A phenylalanine on a strand of the target, a bacterial PqqD family protein, offers its flat, nonpolar ring to the binder, a 123-residue nanobody. Every structure and effect described here is a computer prediction, unconfirmed by experiment.

Target sequence: MAKGRGITLIQEISVSKRLTHLALSDDGFLFDTASGNTFTLNSSATFILRRLIEGRDRKEIAEELCRAYDTGEEIAMQDIDQFLQYLLDLELLPQKDQEKRP

Starting nanobody: QVQLQESGGGLVQAGGSLRVSCAASGRTLSTFLVAWFRQAPGKEREFLAAMLWDGTTFYGDSVRGRFTISRDYAKNSVDLQLDGLRPEDTAVYYCAAIDEKDVNPGGSKFRYWGQGTQVTVSS

A model of the two together, with the target as the first chain:
Amino acid sequence: MAKGRGITLIQEISVSKRLTHLALSDDGFLFDTASGNTFTLNSSATFILRRLIEGRDRKEIAEELCRAYDTGEEIAMQDIDQFLQYLLDLELLPQKDQEKRP
Amino acid sequence: QVQLQESGGGLVQAGGSLRVSCAASGRTLSTFLVAWFRQAPGKEREFLAAMLWDGTTFYGDSVRGRFTISRDYAKNSVDLQLDGLRPEDTAVYYCAAIDEKDVNPGGSKFRYWGQGTQVTVSS
């Protein structure tokens, strides 16, 4: 039951749909098919984004990062969150609200 | 410098097929991301398909399964086969390209655009 999650569910569907518009190569070239913009990502960013596109959750991705890069889980979670904010800043994920600035 | 020229547009009946071609002069497209878009009157430009320099392909939702992108190294072109055409596919079809070396972390726009080729699908 999605109590108090009507907006959260819509945002999760919106994020999943937005991710389908991102074309990512294995060597870190990213094409946003919606805007027509292209980007380069480093290897850890590519690793994270690939798994986001595949529908993996943050905890699963963090565990895989720990194994692949020999890092702690809390640091991996922070890296994922920082990367998600980077995607929001580049308009590669939908904003939760148009008036996001406090 | 690269110059892109689309060709292969025309009039076709619904259910028919066309092949549009994006030929480049000046440089080979071997290191380029090449993408196809279309734009109908009064609508925003729509992404159709892209081919990365490593051969990876990506398709827009509305055309997946009907359109096929391919590369012809001998003609230095990236082609889009349009199958199962419908009247709503009527648009000007554009190709665009960017060299992999020109892509940066903060974002880059496509550097080169063709002039477009008209595709018209009658009912």

That ring is target F31. The site also includes target F29, the strand from G36 to T40, and Y86 on a helix. Numbering runs sequentially along each chain and follows no antibody scheme. All changes are to the binder, and each design is compared with the reference, the best so far, initially the starting nanobody.

## Design 1

What do D54L and N104L do together? D54 in CDR2 lies near the like-charged target D27, and N104 in CDR3 hydrogen-bonds to target T40, backbone to backbone.

Result: The design ranks lower. L54 only grazes D27, and L104 keeps the backbone bond. Removing a repulsion should help, so the contacts leave the drop unexplained.

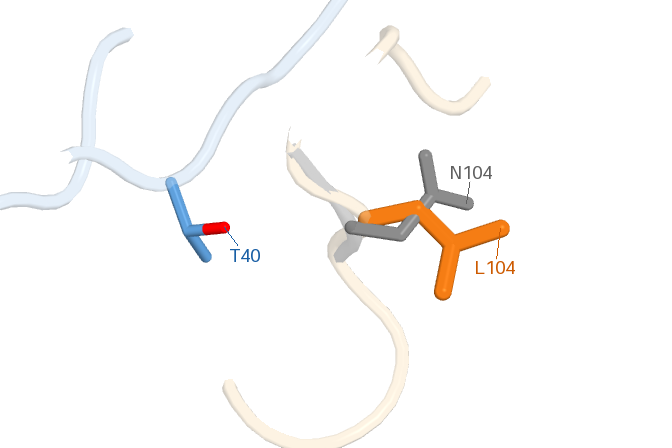
N104L beside target T40, with the old side chain gray, the new one orange and target residues blue. Only one of the repeated predictions is pictured each time, with dashes for its possible hydrogen bonds; a bond that most other predictions lack is treated as absent in the text.

## Design 2

L33 in CDR1 rests on target F31, and the backbone of P105 in CDR3 bonds to target Y86. How do L33I and P105V fare?

Result: The rank is about the same. I33 shifts to target F29, and V105 keeps the bond, which evidently needs no proline. Binder A50 loses F31, perhaps offset by new contacts with target N37 and T38.

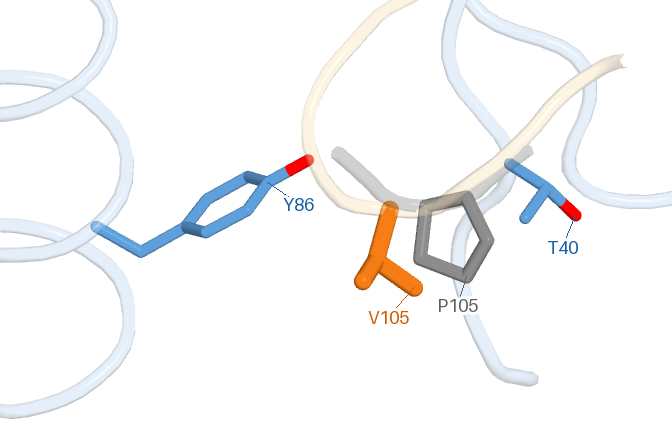
P105V with target T40 and Y86.

## Design 3

In CDR2, L52 brushes target S25 and D54 sits near target D27. What follows from L52M with D54S?

Result: Predicted binding hardly moves. The flexible M52 settles against target S25 and F29, while S54 has no stable partner. Added packing and the lost repulsion bring no net gain.

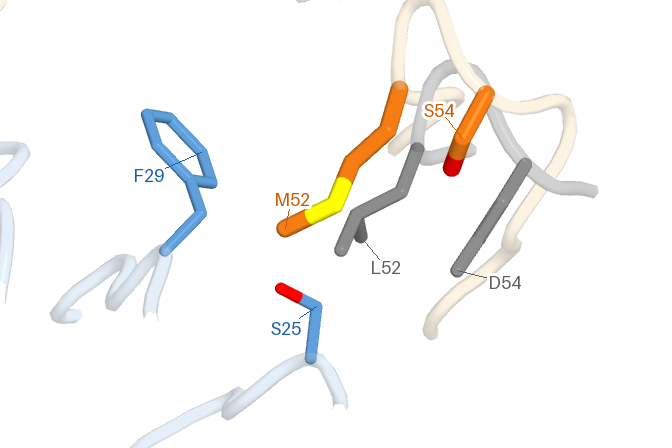
L52M and D54S near target S25 and F29.

## Design 4

F58 in CDR2 lies against target A23, and V103 in CDR3 meets target F29, T38, F39 and T40. What happens with F58T and V103L?

Result: The modelled interaction gets weaker, and the binder cannot be placed reliably. Threonine may cover too little surface, or leucine may crowd the valine's niche.

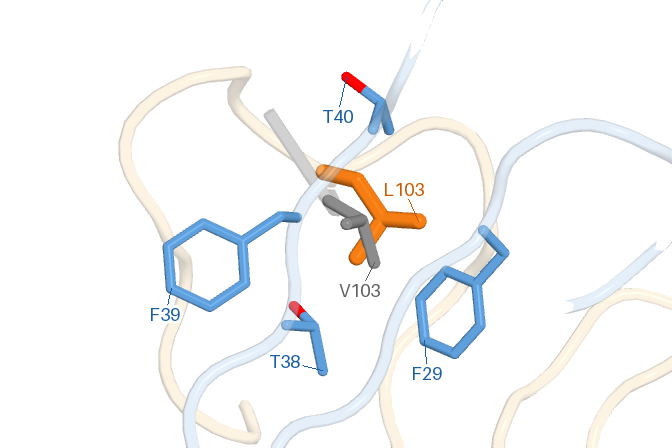
V103L with target F29, T38, F39 and T40.

## Design 5

How does the binder respond to D54N, beside target D27, combined with F58I, on target A23?

Result: It is predicted to bind worse, with an uncertain pose. Asparagine removes the charge with little change in shape, so the lost ring is a plausible cause, though not an isolated one.

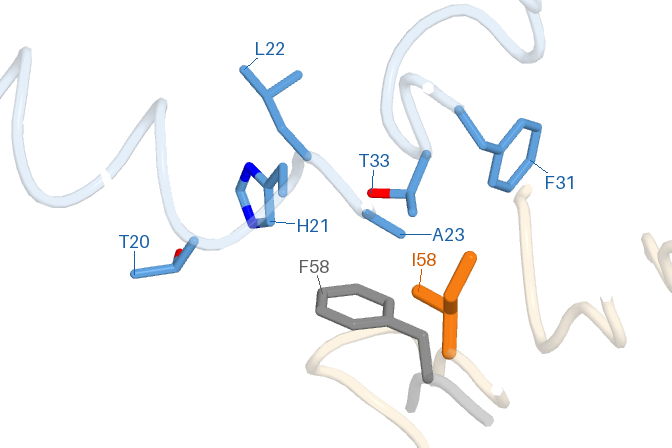
F58I among target residues including A23, F31 and T33.

## Design 6

L52S shortens a side chain at the edge of target S25, and F58M replaces the ring on target A23. What is the effect?

Result: The design ranks far lower, and no dependable pose emerges. Losing both leucine and ring may strip too much hydrophobic surface from CDR2.

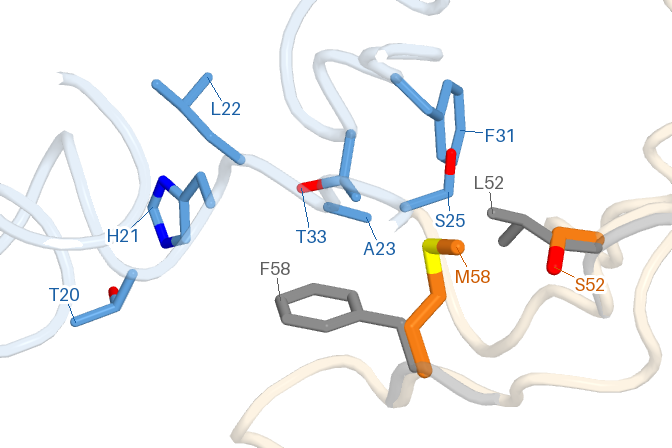
F58M and L52S laid onto the earlier design's pose, near target A23, S25 and F31.

## Design 7

V103 touches target F29 and the stretch from T38 to T40. What does V103A do alone?

Result: The modelled interaction is essentially unchanged. A103 retains only F29, and binder D54 no longer sits close to target D27. The valine's other contacts may be worth little, or the eased repulsion may compensate.

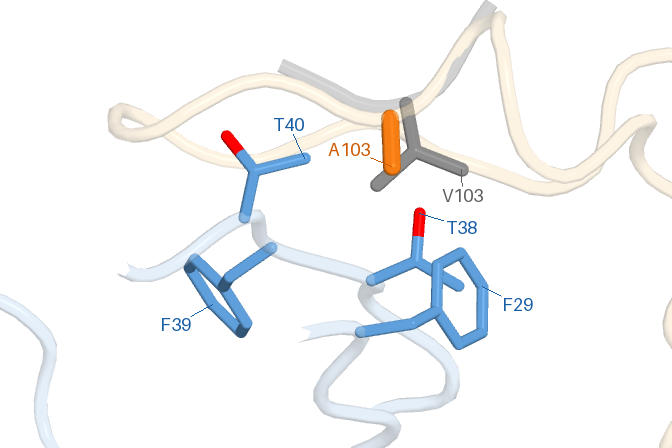
V103A with target F29, T38, F39 and T40.

## Design 8

In CDR3, the backbones of N104 and S108 hydrogen-bond to target T40 and T38, respectively. How do N104T and S108A compare?

Result: The pair is predicted to strengthen binding, and this design becomes the reference. The same bonds persist, so contacts do not explain the gain. The new side chains may favor a loop shape that pairs with the target strand, but neither earns separate credit.

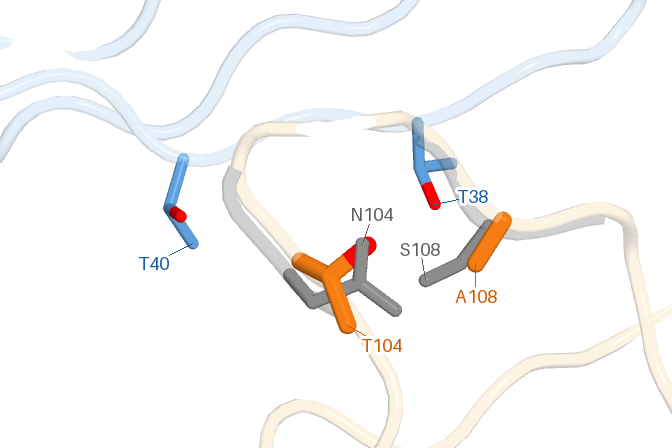
S108A and N104T alongside target T38 and T40.

## Design 9

In CDR3, I98 skims target T38, and F110 lies on target F31 and G36. What comes of I98Y with F110H?

Result: The modelled interaction gets much weaker, leaving the pose in doubt. Tyrosine may be too bulky, or histidine too polar beside the target's ring.

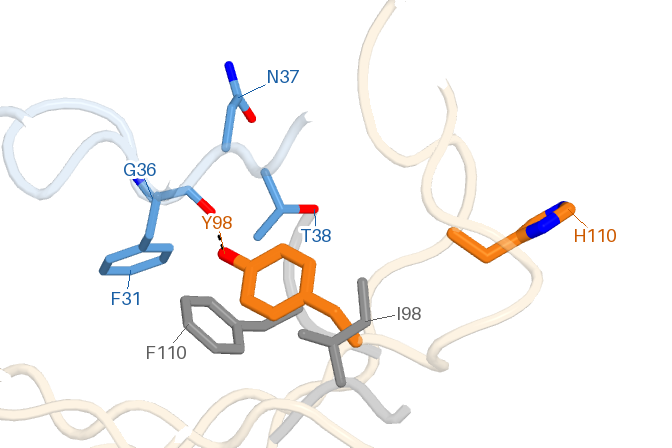
I98Y and F110H near target F31, G36, N37 and T38.

## Design 10

G107 in CDR3 makes glancing contact with target T38 and F39. What does G107D do?

Result: This single change is predicted to weaken binding greatly, and no reliable pose remains. Glycine fits tight spaces and permits unusual backbone angles; a charged side chain probably disturbs the loop's fit against the strand.

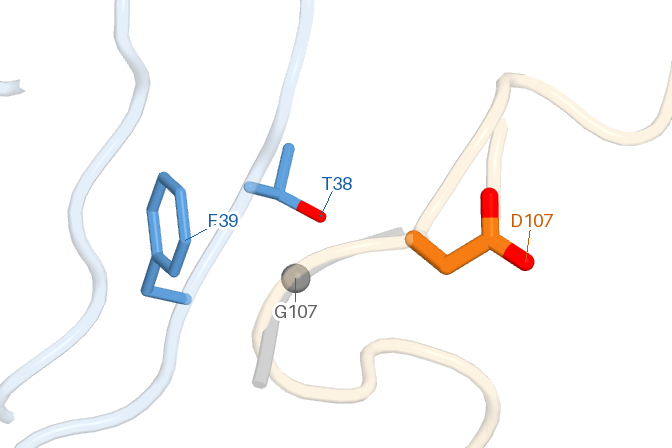
G107D beside target T38 and F39.

## Design 11

P105 bonds to target Y86, and G107 skirts target T38 and F39. How does the loop take P105Y and G107S?

Result: The design ranks much lower and cannot be positioned with confidence. Even serine may be too much at 107, although the tyrosine could share the blame.

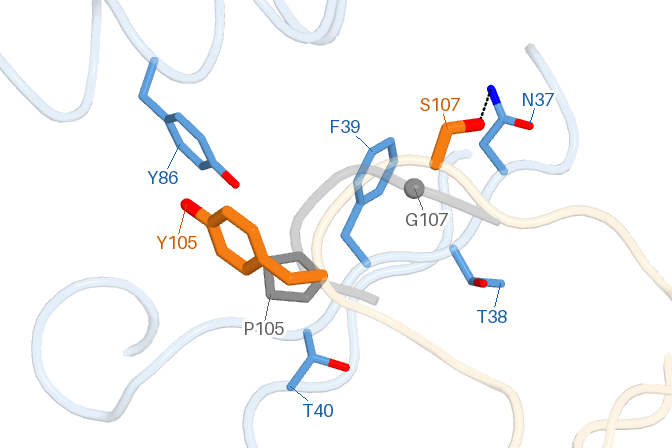
P105Y and G107S near target T38, F39, T40 and Y86.

## Design 12

What if P105L, at the bond to target Y86, accompanies F110E, on target F31 and G36?

Result: The binder is predicted to bind far worse, with no trustworthy pose. Since valine was tolerated at 105, a charge against the nonpolar F31 is the likelier cause, though leucine is not cleared.

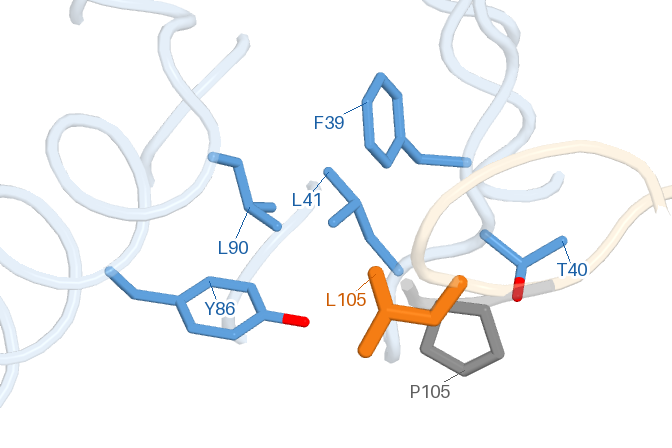
P105L with target residues including T40, Y86 and L90.

## Design 13

F58 now touches target A23 and L24, and P105 bonds to target Y86. Where do F58I and P105Y leave the design?

Result: It ranks lower. Y105 packs against Y86, and its backbone bonds to both Y86 and target T40. However, I58 reaches only A23, and binder L33 loses target F31. These losses seem to outweigh the added contacts.

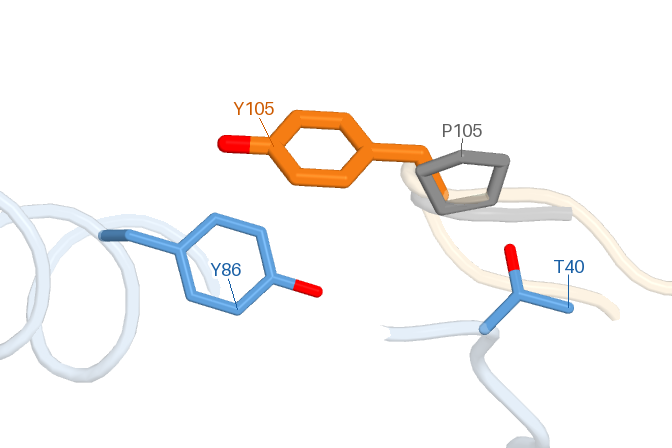
P105Y with target T40 and Y86.

## Design 14

F58 covers target A23 and L24, while I98 just reaches target T38. What is the effect of F58E with I98M?

Result: Predicted binding weakens sharply, and the placement is uncertain. Glutamate probably suits this nonpolar patch poorly, though methionine may contribute.

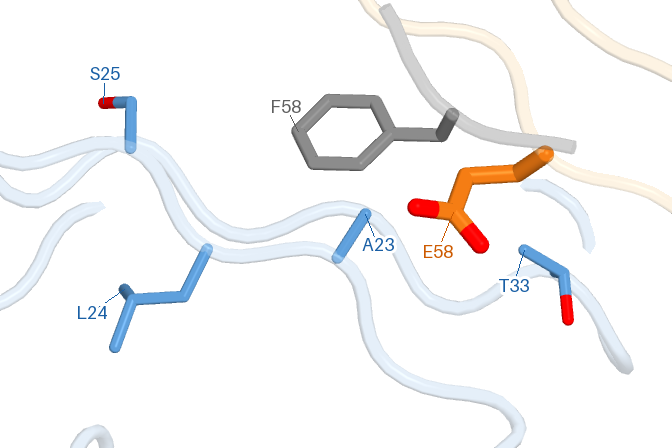
F58E near target A23, L24, S25 and T33.

## Design 15

L33 now touches target F29 and F31, and P105 has its backbone bond to target Y86. What do L33V and P105D do?

Result: The design ranks about level with the reference. D105 keeps the bond, which needs no particular side chain. The shorter V33 retains only F29, binder A50 loses F31, and binder F110 trades target G36 for T38, all at little apparent net cost.

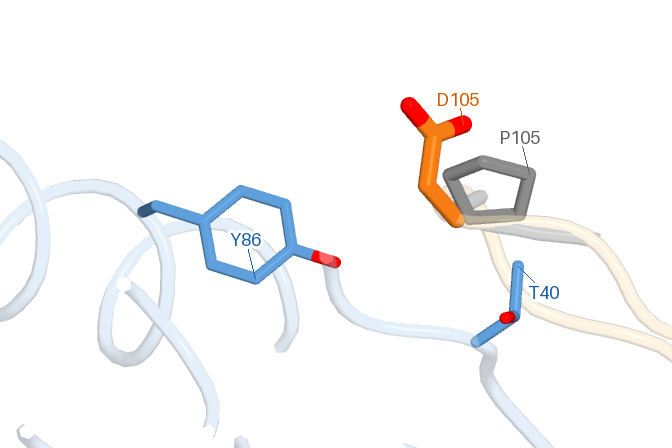
P105D with target T40 and Y86.

## Design 16

F110 rests on target F31 and G36. How does F110S fare alone?

Result: Predicted binding stays about the same. S110 makes no lasting contact, binder L33 loses target F29, and binder A108 gives up a bond to target T38. New hydrogen bonds, from A108 to target N37 and binder R111 to target G36, may compensate. The ring at 110 appears dispensable.

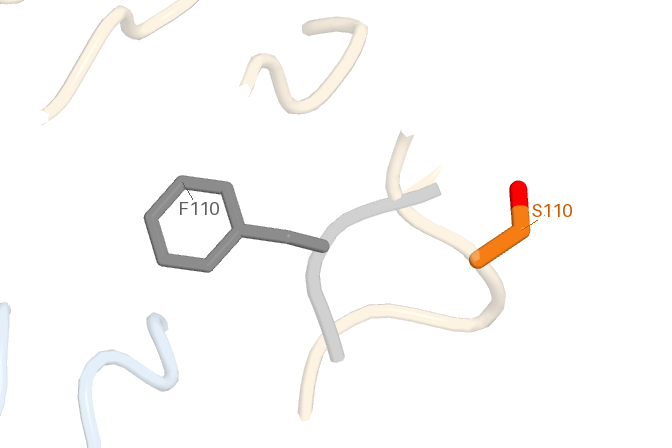
F110S, with the old binder laid onto the new pose and no target residue close enough to draw.

## Design 17

I98 grazes target T38, and G106 in CDR3 lightly touches target F39 and L90. What follows from I98R and G106R?

Result: The design ranks far lower, without a credible pose. Long, charged side chains may not fit these largely nonpolar surroundings, and losing glycine could distort the loop.

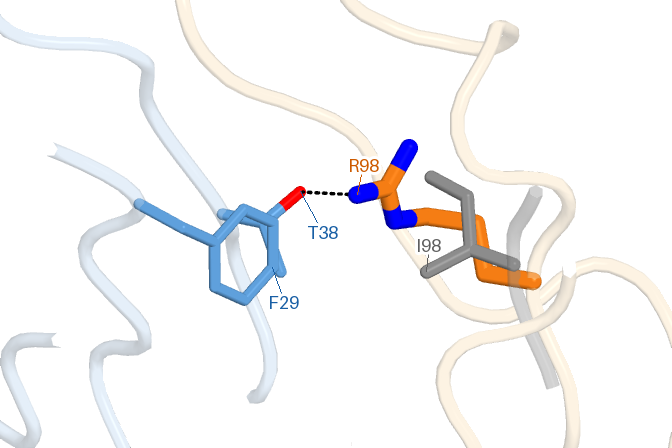
I98R near target F29 and T38.

## Design 18

D54 is near target D27, and F110 is on target F31 and G36. How do D54T and F110L perform?

Result: The modelled interaction gets stronger, making this the reference. T54 barely meets D27 and carries no charge. L110 keeps both contacts and adds a backbone-to-backbone bond with G36, while binder A35 gains F31. Leucine may let the chains sit closer while staying nonpolar, but the two changes cannot be separated.

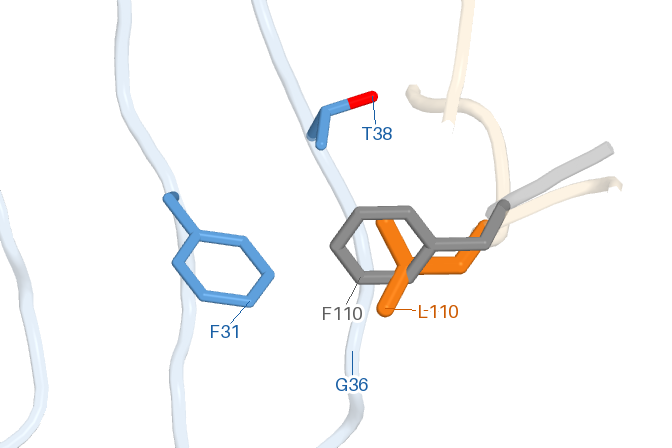
F110L with target F31, G36 and T38.

## Design 19

L33 lies against target F29 and F31. What does L33F do?

Result: The binder is predicted to bind better, and the change is kept. F33 touches both rings and also reaches target T38. Binder F37 gains F31 and binder F58 gains target S25, while binder A50 loses F31. The larger aromatic side chain probably fills the space by the target's rings more fully than leucine, isoleucine or valine.

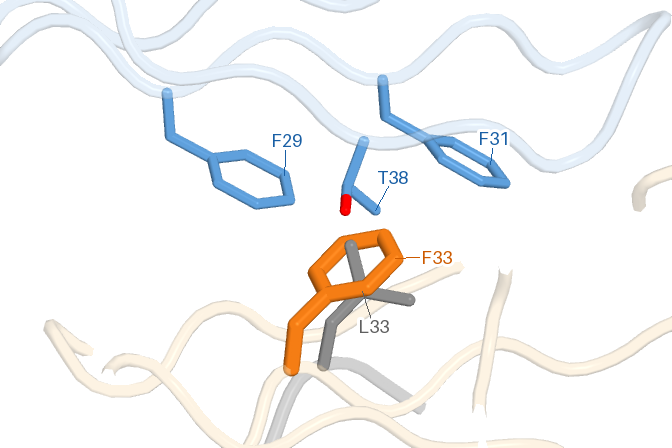
L33F with target F29, F31 and T38.

## What this target wants

Design 19 is the best overall. It carries L33F, D54T, N104T, S108A and F110L, ranks far higher than the start, and has a confidently predicted interface.

Final nanobody: QVQLQESGGGLVQAGGSLRVSCAASGRTLSTFFVAWFRQAPGKEREFLAAMLWTGTTFYGDSVRGRFTISRDYAKNSVDLQLDGLRPEDTAVYYCAAIDEKDVTPGGAKLRYWGQGTQVTVSS

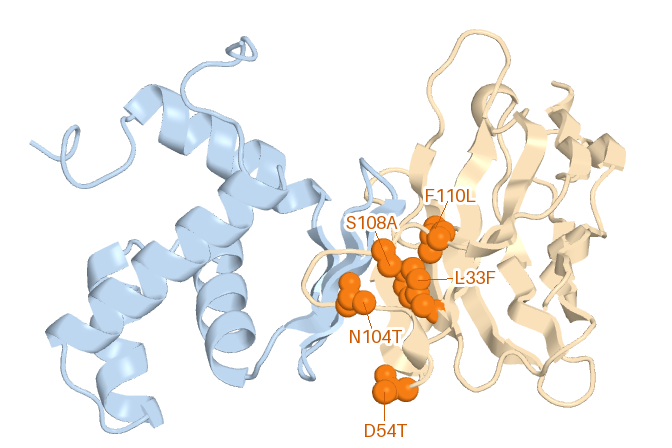
The final complex, target pale blue and binder pale orange, with side chains that differ from the start as orange spheres.

The predictions favor hydrophobic cover for the target's two rings. Binder F33 spans both, with A35, F37, F47 and L110 around target F31, and L52, W53 and V103 on target F29. They also favor keeping binder F58 over target A23 to S25: every design replacing it ranks lower, though always with a second change.

Along the target strand, the backbone carries the hydrogen bonds, from binder T104 to T40, A108 to T38 and L110 to G36. Threonine and alanine are favored together at 104 and 108, as are neutral threonine at 54 and leucine at 110. Position 105 bonds to target Y86 with varied side chains, and 103 tolerates alanine.

The clearest thing to avoid is aspartate in place of binder G107. On evidence from paired changes only, the predictions also disfavor replacing G106 or I98, and placing glutamate at 58 or 110, against the target's nonpolar patches.